# Fitting a helical minibinder to a DUF3368 protein

The site on this DUF3368 domain-containing protein poses a mixed chemical problem. Leucines and isoleucines, which favor burial, lie beside charged and polar groups, which need water or a suitable partner. A binder has to cover the former without stranding the latter.

Target sequence: MRLKDKIVITDASCFITLDKIEGLNLLHSLYKQVITTPEIAAKFGKRLPAWVDVKSVLNRDLLYDYAETIDIGEASAMALATEISADLLIIDDAKARRFAKKLELNIIGTIGIILSAKLNGIIPAVKPYIIKIQQTNFRISDLLTSQILKEAGE

Starting minibinder, 67 residues: SPAERFRRGRAKARQVYEETGDSRQRLDSLLVLAEGLDAAMERYPDEFPELAQVYRDLMKDLREALQ

Structure prediction before any mutation:
């Protein structure tokens, strides 16, 4: 169903944040295929789970063109997403999100991943994950946190 | 203005949903907008009343998208 239908590409910040909150397996549970690039894998700096596919961008000219505006890792994710027509791109950075929207790519953030896991029955509650995120460098306001918990019924 | 940018984003999300019927894409788009608007309310305190109104409207949309 949703897992079967979705091929997603992740950026480094999502891997780092999810790893810190012990939520990397949420990606595996949610999506048919989780893909990243060598550029992003290098930024993550740790061994990726075996279920993550690492794919190189073939259109190197496009990659370097995007990299004039955004970070090379993000540029690689967007170039790959365009090249393979990925269903979803996981990005948290505001500048990268604006770039992805101009390319008409579908995007989601780390908070959206956690909420999706709740809505799909993979986790019983979002609150423990939100508490852990607040202990990282990931930035989320108390206002948005309270609203997400309210909309999740918690 | 920042508020107009988020109003356009909200309208675009609605338009795309009306054209595609994709409920999951709608939810994803609304969450991304909510995160951006949340950051904007901190960044532009002088525009907080107008941004806060767009935020309330977006939360209604999010509530609808969640069930």
């Amino acid at each position: 169903m949703r897992l079967k239908d979705k091929i997603v590409i992740t950026d480094a910040s999502c891997f780092i944040t999810l790893d810190k909150i012990e939520g990397l397996n949420l990606l595996h549970s949610l999506y048919k295929q989780v893909i990243t690039t060598p550029e992003i894998a290098a930024k993550f700096g740790k061994r990726l789970p075996a279920w993550v596919d690492v794919k190189s961008v073939l259109n190197r000219d496009l990659l370097y063109d995007y990299a004039e505006t955004i970070d090379i890792g993000e540029a690689s994710a967007m170039a790959l997403a365009t090249e393979i027509s990925a269903d979803l791109l996981i990005i948290d950075d505001a500048k990268a999100r604006r770039f992805a929207k101009k390319l008409e790519l579908n995007i989601i953030g780390t908070i959206g991943i956690i909420l999706s896991a709740k809505l799909n029955g993979i986790i019983p509650a979002v609150k423990p994950y939100i508490i852990k995120i607040q202990q990282t460098n990931f930035r989320i306001s108390d206002l948005l946190t309270s609203q997400i918990l309210k909309e999740a019924g918690e | 203005s920042p508020a107009e940018r988020f109003r356009r984003g909200r309208a675009k999300a609605r338009q795309v949903y009306e054209e595609t019927g994709d409920s999951r894409q709608r939810l994803d788009s609304l969450l991304v907008l909510a995160e951006g608007l949340d950051a904007a309310m901190e960044r532009y305190p002088d525009e907080f009343p107008e941004l806060a109104q767009v935020y309330r409207d977006l939360m209604k949309d999010l509530r609808e998208a969640l069930q």

Every structure and binding effect here is computed rather than measured. Each round is compared with the working design, the best variant so far, and its edits carry forward only if it ranks higher.

## Helix 2 and the surrounding positions

Q: Round 1 makes two edits in the binder's helix 2, L27V and D38E. What happens?

A: The variant ranks far lower. Beforehand, binder Leu27 grazes target Leu119, while binder Asp38 hydrogen-bonds to target Ser141 and rests against Leu144. With one side chain shortened and the other lengthened, no reliable bound structure emerges, and this round cannot separate their effects.

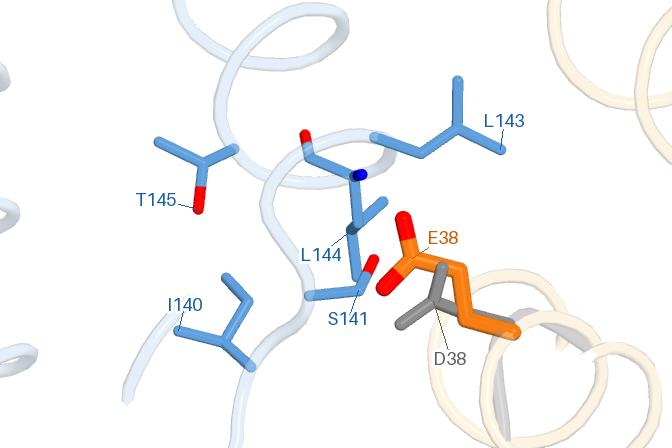
D38E overlaid on the earlier pose near target Ser141, Leu143 and Leu144, with the old side chain gray, the new one orange and target residues blue. In every panel, a dashed line is a polar contact in that particular model; the text goes by what most predictions agree on, which may be fewer bonds.

Q: How does L27I fare alone in round 2?

A: It brings a large predicted loss. Isoleucine branches closer to the backbone than leucine and suits a helix less well. Still, the original faint contact with target Leu119 does little to explain why the binder can no longer be placed with confidence.

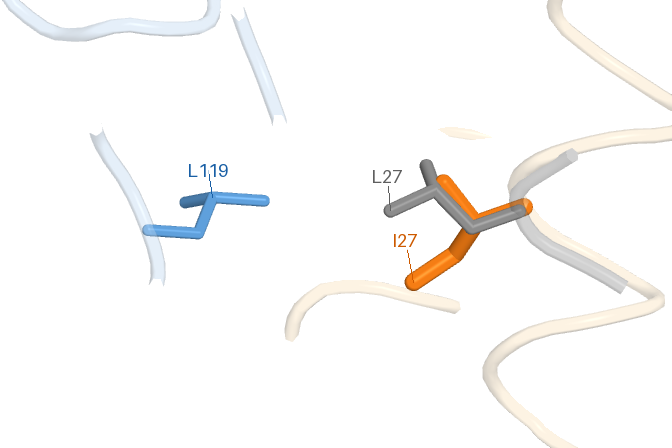
L27I overlaid on the earlier pose beside target Leu119.

Q: And D38E alone, in round 3?

A: Predicted affinity decreases sharply, and the binding mode becomes uncertain. Glutamate keeps the charge but adds a methylene, which may upset the hydrogen bond to target Ser141 in the starting arrangement.

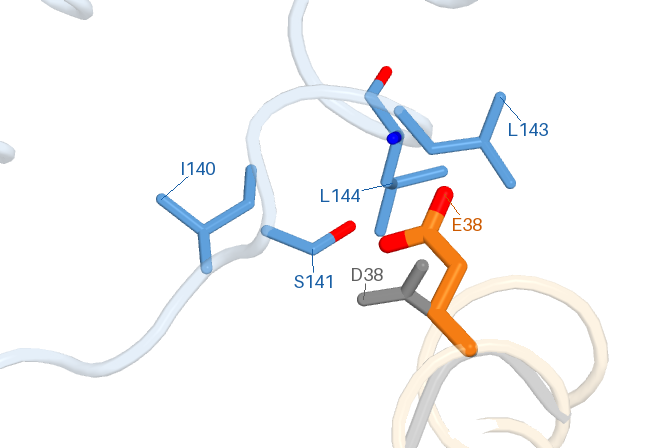
D38E overlaid on the earlier pose near target Ile140, Ser141, Leu143 and Leu144.

Q: Round 4 tries V32I, midway along helix 2. What follows?

A: This design ranks much lower. Binder Val32 nestles against target Arg97, Ile107 and Ile108. A larger nonpolar group might crowd that partly charged spot, although there is no trustworthy new pose to check.

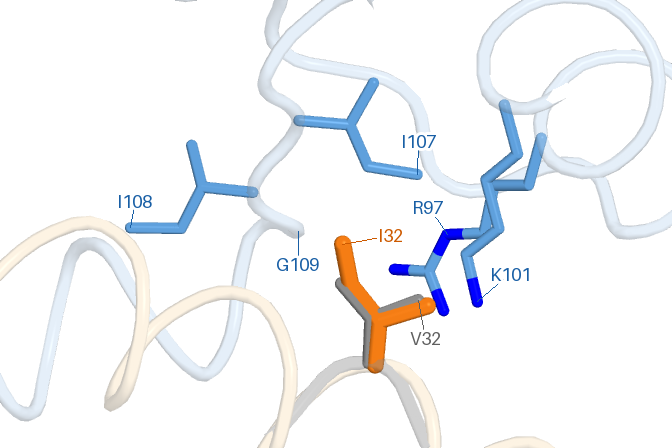
V32I overlaid on the earlier pose among target Arg97, Lys101, Ile107 and Ile108.

Q: What does Y44F, in the loop after helix 2, do in round 5?

A: It ranks lower. Binder Tyr44 has no persistent contact with the target, so contacts do not explain why removing its hydroxyl leaves the complex ill defined.

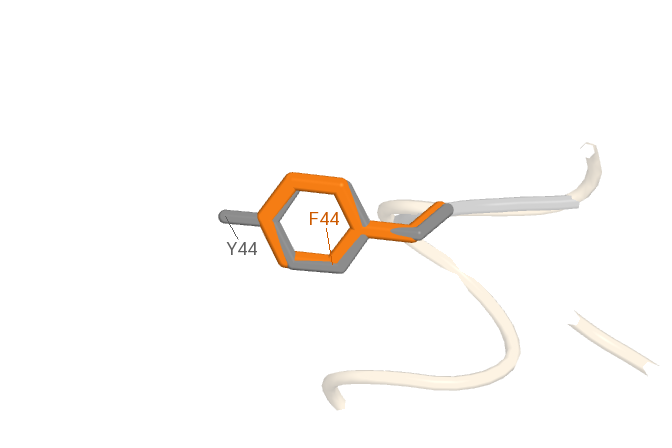
Y44F overlaid on the earlier pose, with no target residue near enough to draw.

Q: Round 6 pairs E35L in helix 2 with L66A in helix 3. How do they fare?

A: The predicted loss is large, with no dependable pose. Binder Glu35 lies near the like-charged target Asp92, but also forms a salt bridge with Arg97 and touches Leu144. Leucine cannot keep that bridge, and alanine lacks binder Leu66's reach toward target Leu119 and Glu151. Either edit could be responsible.

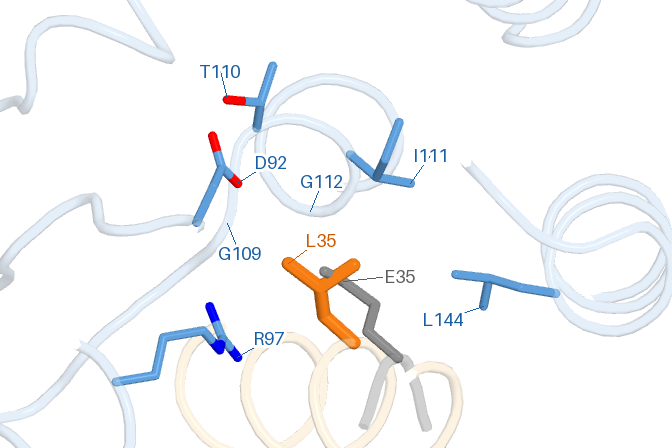
E35L near target Asp92, Arg97 and Leu144.

Q: What about E35F in round 7?

A: Predicted affinity decreases steeply. The binder's placement is unresolved, but both nonpolar replacements give up the salt bridge to target Arg97, which may cost the starting design more than it gains by escaping target Asp92.

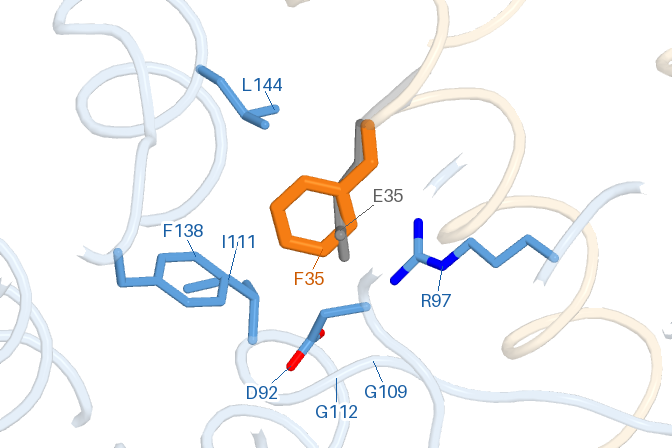
E35F overlaid on the earlier pose near target Asp92, Arg97, Phe138 and Leu144.

Q: Round 8 combines D28W and V32D, a turn apart on helix 2. What is the result?

A: The pair ranks far lower. Binder Asp28 and Val32 both lean on target Ile108. The edits bring a bulky ring to one position and a charge to the other, and without a credible pose neither can be singled out.

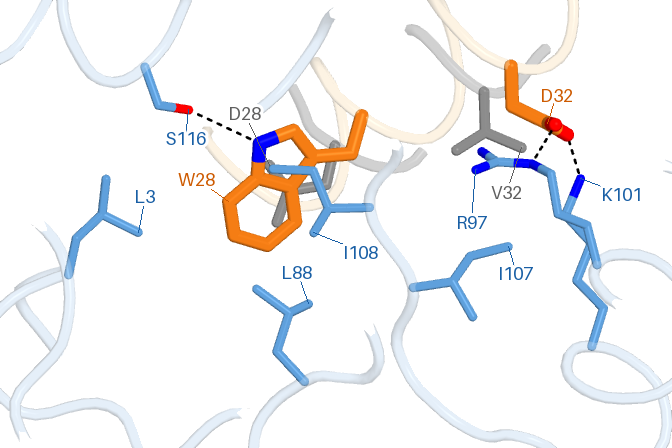
D28W and V32D near target Arg97, Lys101, Ile107 and Ile108.

Q: Round 9 reverses a charge at the end of helix 2 with E42R. How does it rank?

A: Far higher, and E42R enters the working design. Like the glutamate before it, binder Arg42 only brushes target Ser141. Elsewhere, binder Leu66 picks up target Leu115, while binder Val32 loses target Ile108. These small changes hardly explain the gain, though a better charge balance along the binder's acid-rich helix might contribute.

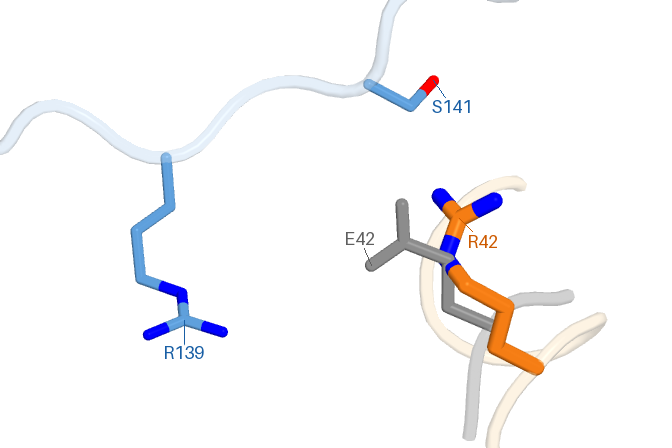
E42R near target Arg139 and Ser141.

Q: With Arg42 in the binder, what do V32D and D38E do in round 10?

A: Predicted affinity increases, and both edits are kept. Binder Asp32 trades valine's packing for salt bridges to target Arg97 and Lys101. Binder Glu38 retains the hydrogen bond to target Ser141, rests on Leu143 and hydrogen-bonds to the backbone of Leu144.

The pose also shifts. Target Arg97 now pairs with binder Asp28 in place of Glu35, which also leaves target Asp92. Binder Arg24 gains a salt bridge to target Asp5, and binder Gln25 loses its hydrogen bond to target Asn106. Neither edit can take sole credit, and the contrast with round 3 suggests that the effect of D38E depends on the surrounding sequence.

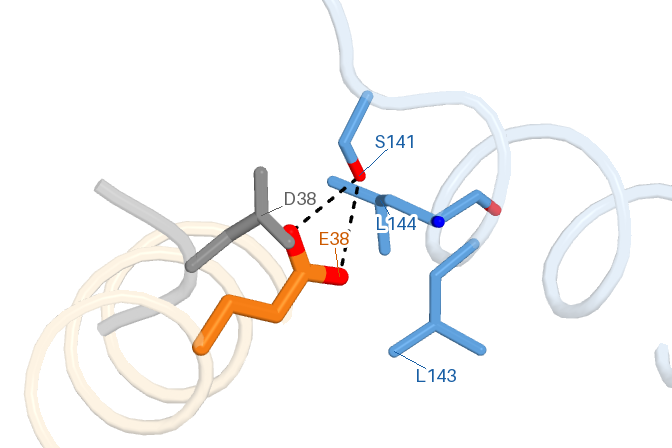
D38E beside target Ser141, Leu143 and Leu144.

## The start of helix 2 and the face of helix 3

Q: Round 11 places S23L at the start of helix 2. What happens?

A: A large predicted loss follows, with no convincing pose. Binder Ser23 scarcely reaches target Leu119, so contacts offer little explanation. Serine often stabilizes the beginning of a helix, a role leucine may not fill.

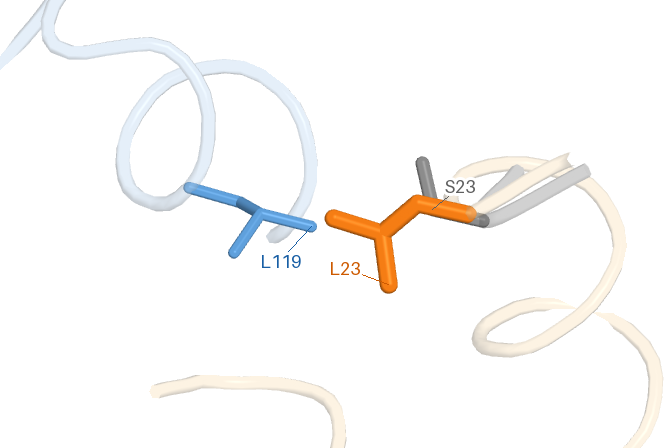
S23L overlaid on the earlier pose beside target Leu119.

Q: How does D28A fare in round 12?

A: It ranks much lower. Binder Asp28 now forms a salt bridge with target Arg97, lies against Ile107 and Ile108, and hydrogen-bonds to the Gly109 backbone. Alanine can make neither polar interaction, which plausibly explains why no clear binding mode remains.

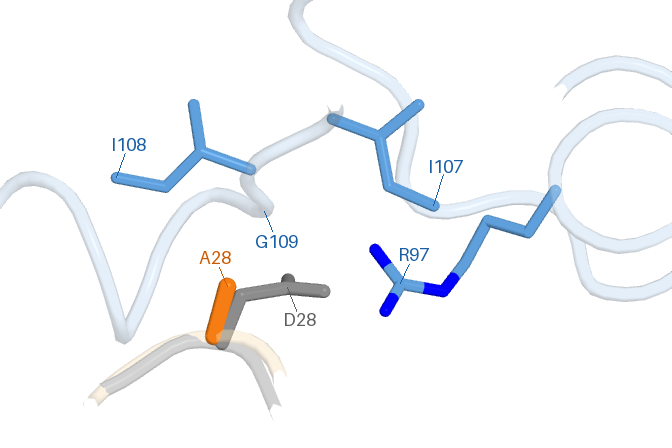
D28A overlaid on the earlier pose near target Arg97, Ile107, Ile108 and Gly109.

Q: Round 13 makes M59V in helix 3. What is the effect?

A: Predicted affinity decreases greatly. Binder Met59 stretches across target Gln147 and Glu151. Short, branched valine probably cannot span that surface, though its own pose is too uncertain to read.

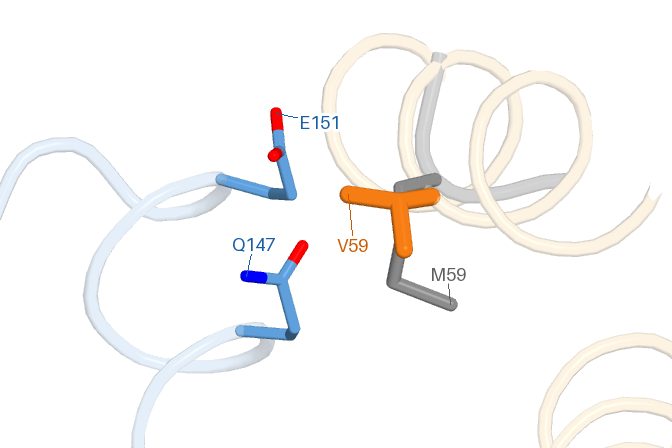
M59V overlaid on the earlier pose beside target Gln147 and Glu151.

Q: What comes of A34D in helix 2 and Q67W at the binder's tail, in round 14?

A: Together they rank far lower and yield no reliable complex. Binder Ala34 and Gln67 only skim target Leu144 and Leu119, respectively. A charge beside leucine or a bulky terminal ring could each be at fault.

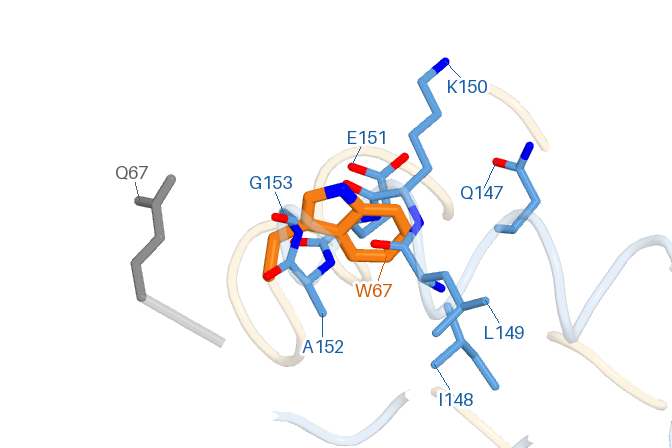
Q67W overlaid on the earlier pose near target Lys150, Glu151 and Ala152.

Q: Round 15 applies L27I to the current working design. How does it rank?

A: About the same, so the binder keeps Leu27. Either side chain sits against target Leu115, although binder Asp28 loses touch with target Ile107. An edit that is costly in round 2 is tolerated here, perhaps because the rest of the interface gives more support.

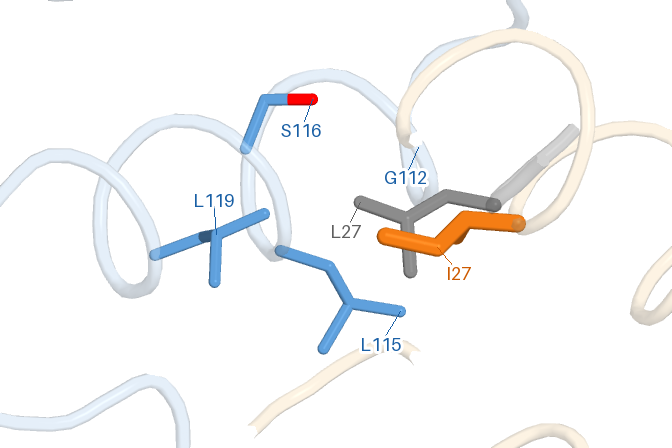
L27I near target Gly112, Leu115, Ser116 and Leu119.

Q: Round 16 edits helices 2 and 3 with L31V and M59R. What follows?

A: The result is a large predicted loss. Binder Leu31 fits against target Ile111, Leu115 and Ile148, whereas valine reaches only Ile111. Binder Arg59 keeps methionine's packing partners and adds a hydrogen bond to target Gln147 and a salt bridge to Glu151, but approaches the target's positive Lys150. Lost hydrophobic packing, repulsion or both may outweigh the new bonds.

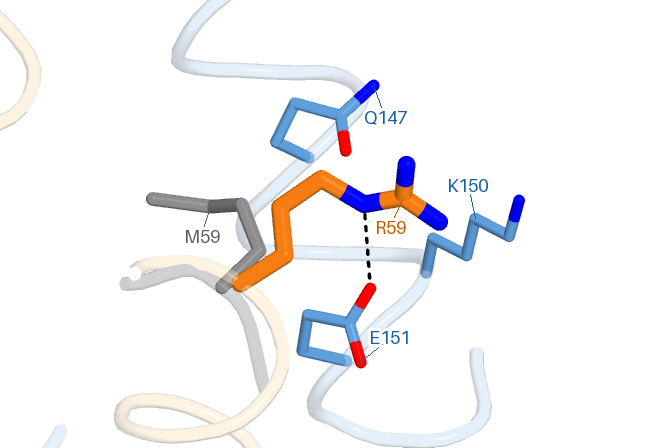
M59R beside target Gln147, Lys150 and Glu151.

## The rim of the interface

Q: What do Q25L in helix 2 and A65I in helix 3 do in round 17?

A: Predicted affinity is essentially unchanged, and neither is kept. Binder Leu25 settles against target Asn106, which glutamine only grazes, while binder position 65 stays at the fringe of target Leu119. The added nonpolar bulk seems to find little to bury.

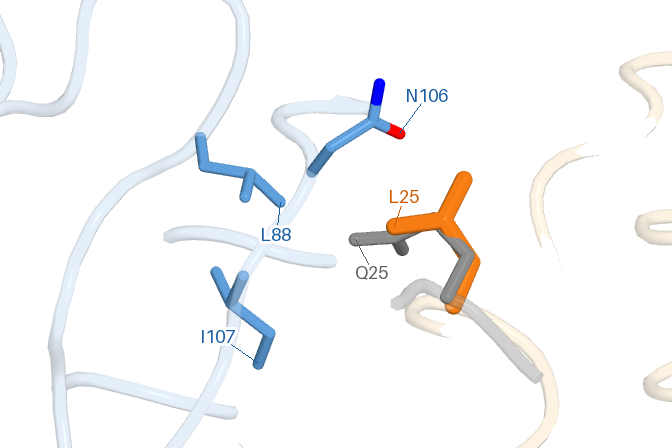
Q25L near target Leu88, Asn106 and Ile107.

Q: Round 18 tries R24Q, early in helix 2. How does it fare?

A: It brings a predicted gain and joins the working design. Binder Arg24 pairs with target Asp5 and touches Leu88. Glutamine instead tucks among target Leu3, Tyr31, Ile108 and Ser116, hydrogen-bonding to Tyr31 and Ser116. A shorter, neutral amide appears to suit this partly nonpolar niche. Meanwhile, binder Asp22 gains a salt bridge to target Lys6, and binder Asp28 loses its bond to the backbone of target Gly109.

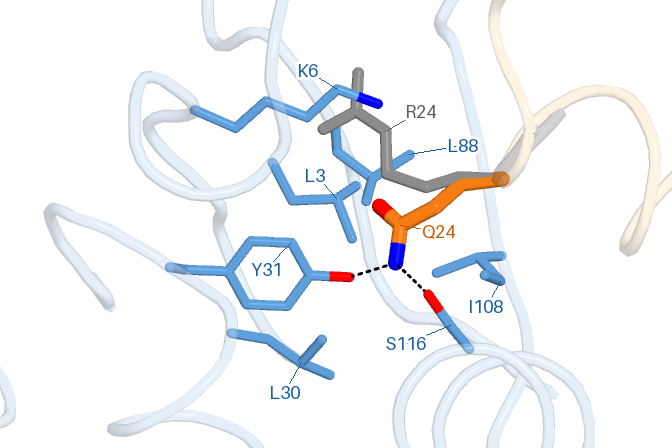
R24Q among target Leu3, Tyr31, Leu88, Ile108 and Ser116.

Q: What does R63D, a charge reversal in helix 3, do in round 19?

A: The variant ranks far lower. Binder Arg63 forms a salt bridge with target Glu151, and aspartate puts a like charge there instead, the likely cause. Binder Tyr55 and Met59 also lose contact with target Gln147 and Glu151, respectively. New packing of binder Leu31 on target Leu144 and binder Leu66 on target Glu151 apparently cannot compensate.

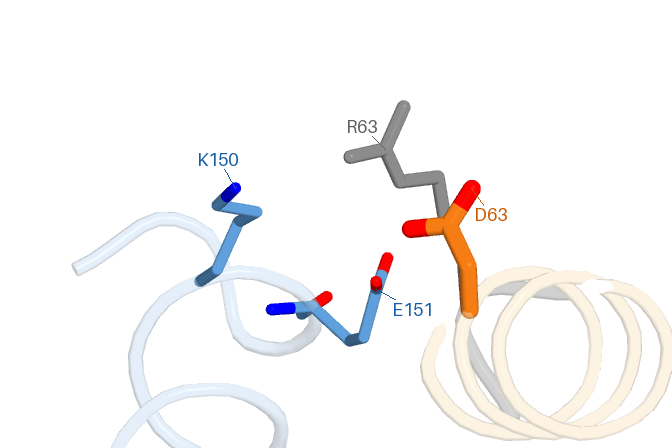
R63D beside target Lys150 and Glu151.

## The whole interface

The best design overall comes from round 18. It carries R24Q, V32D, D38E and E42R, ranks far higher than the start and has a confidently predicted interface.

Final sequence: SPAERFRRGRAKARQVYEETGDSQQRLDSLLDLAEGLEAAMRRYPDEFPELAQVYRDLMKDLREALQ

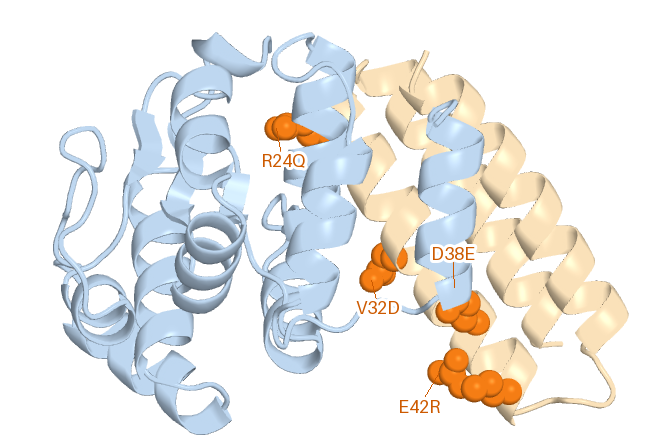
The whole final complex, with the target pale blue, the binder pale orange and side chains that differ from the start as orange spheres.

The predictions favor a leucine-rich center. Binder Leu31 covers target Ile111, Leu115 and Ile148, supported by binder Leu27 and Leu66 on target Leu115 and binder Leu62 on target Ile148. Alongside, the binder's long Tyr55 and Met59 side chains cover target Leu143, Gln147 and Glu151.

Around that center, they favor matched polar groups: acids at binder positions 28 and 32 facing the target's Arg97 and Lys101 patch, a positive side chain at 63 for target Glu151, and a neutral amide at 24 for target Tyr31 and Ser116. Binder Asp22 adds a partner for target Lys6. Binder position 38 supplies a hydrogen bond to target Ser141, with glutamate favored only in the company of binder Asp32 and Arg42. Arg42 itself is strongly favored despite minimal contact.

The predictions argue against removing the acid at binder position 28, putting an acid at 63, shortening Met59 or placing leucine at 23. Trimming binder Leu31 also looks risky, though that edit is never tested alone, and extra nonpolar bulk at 25 and 65 offers no predicted benefit.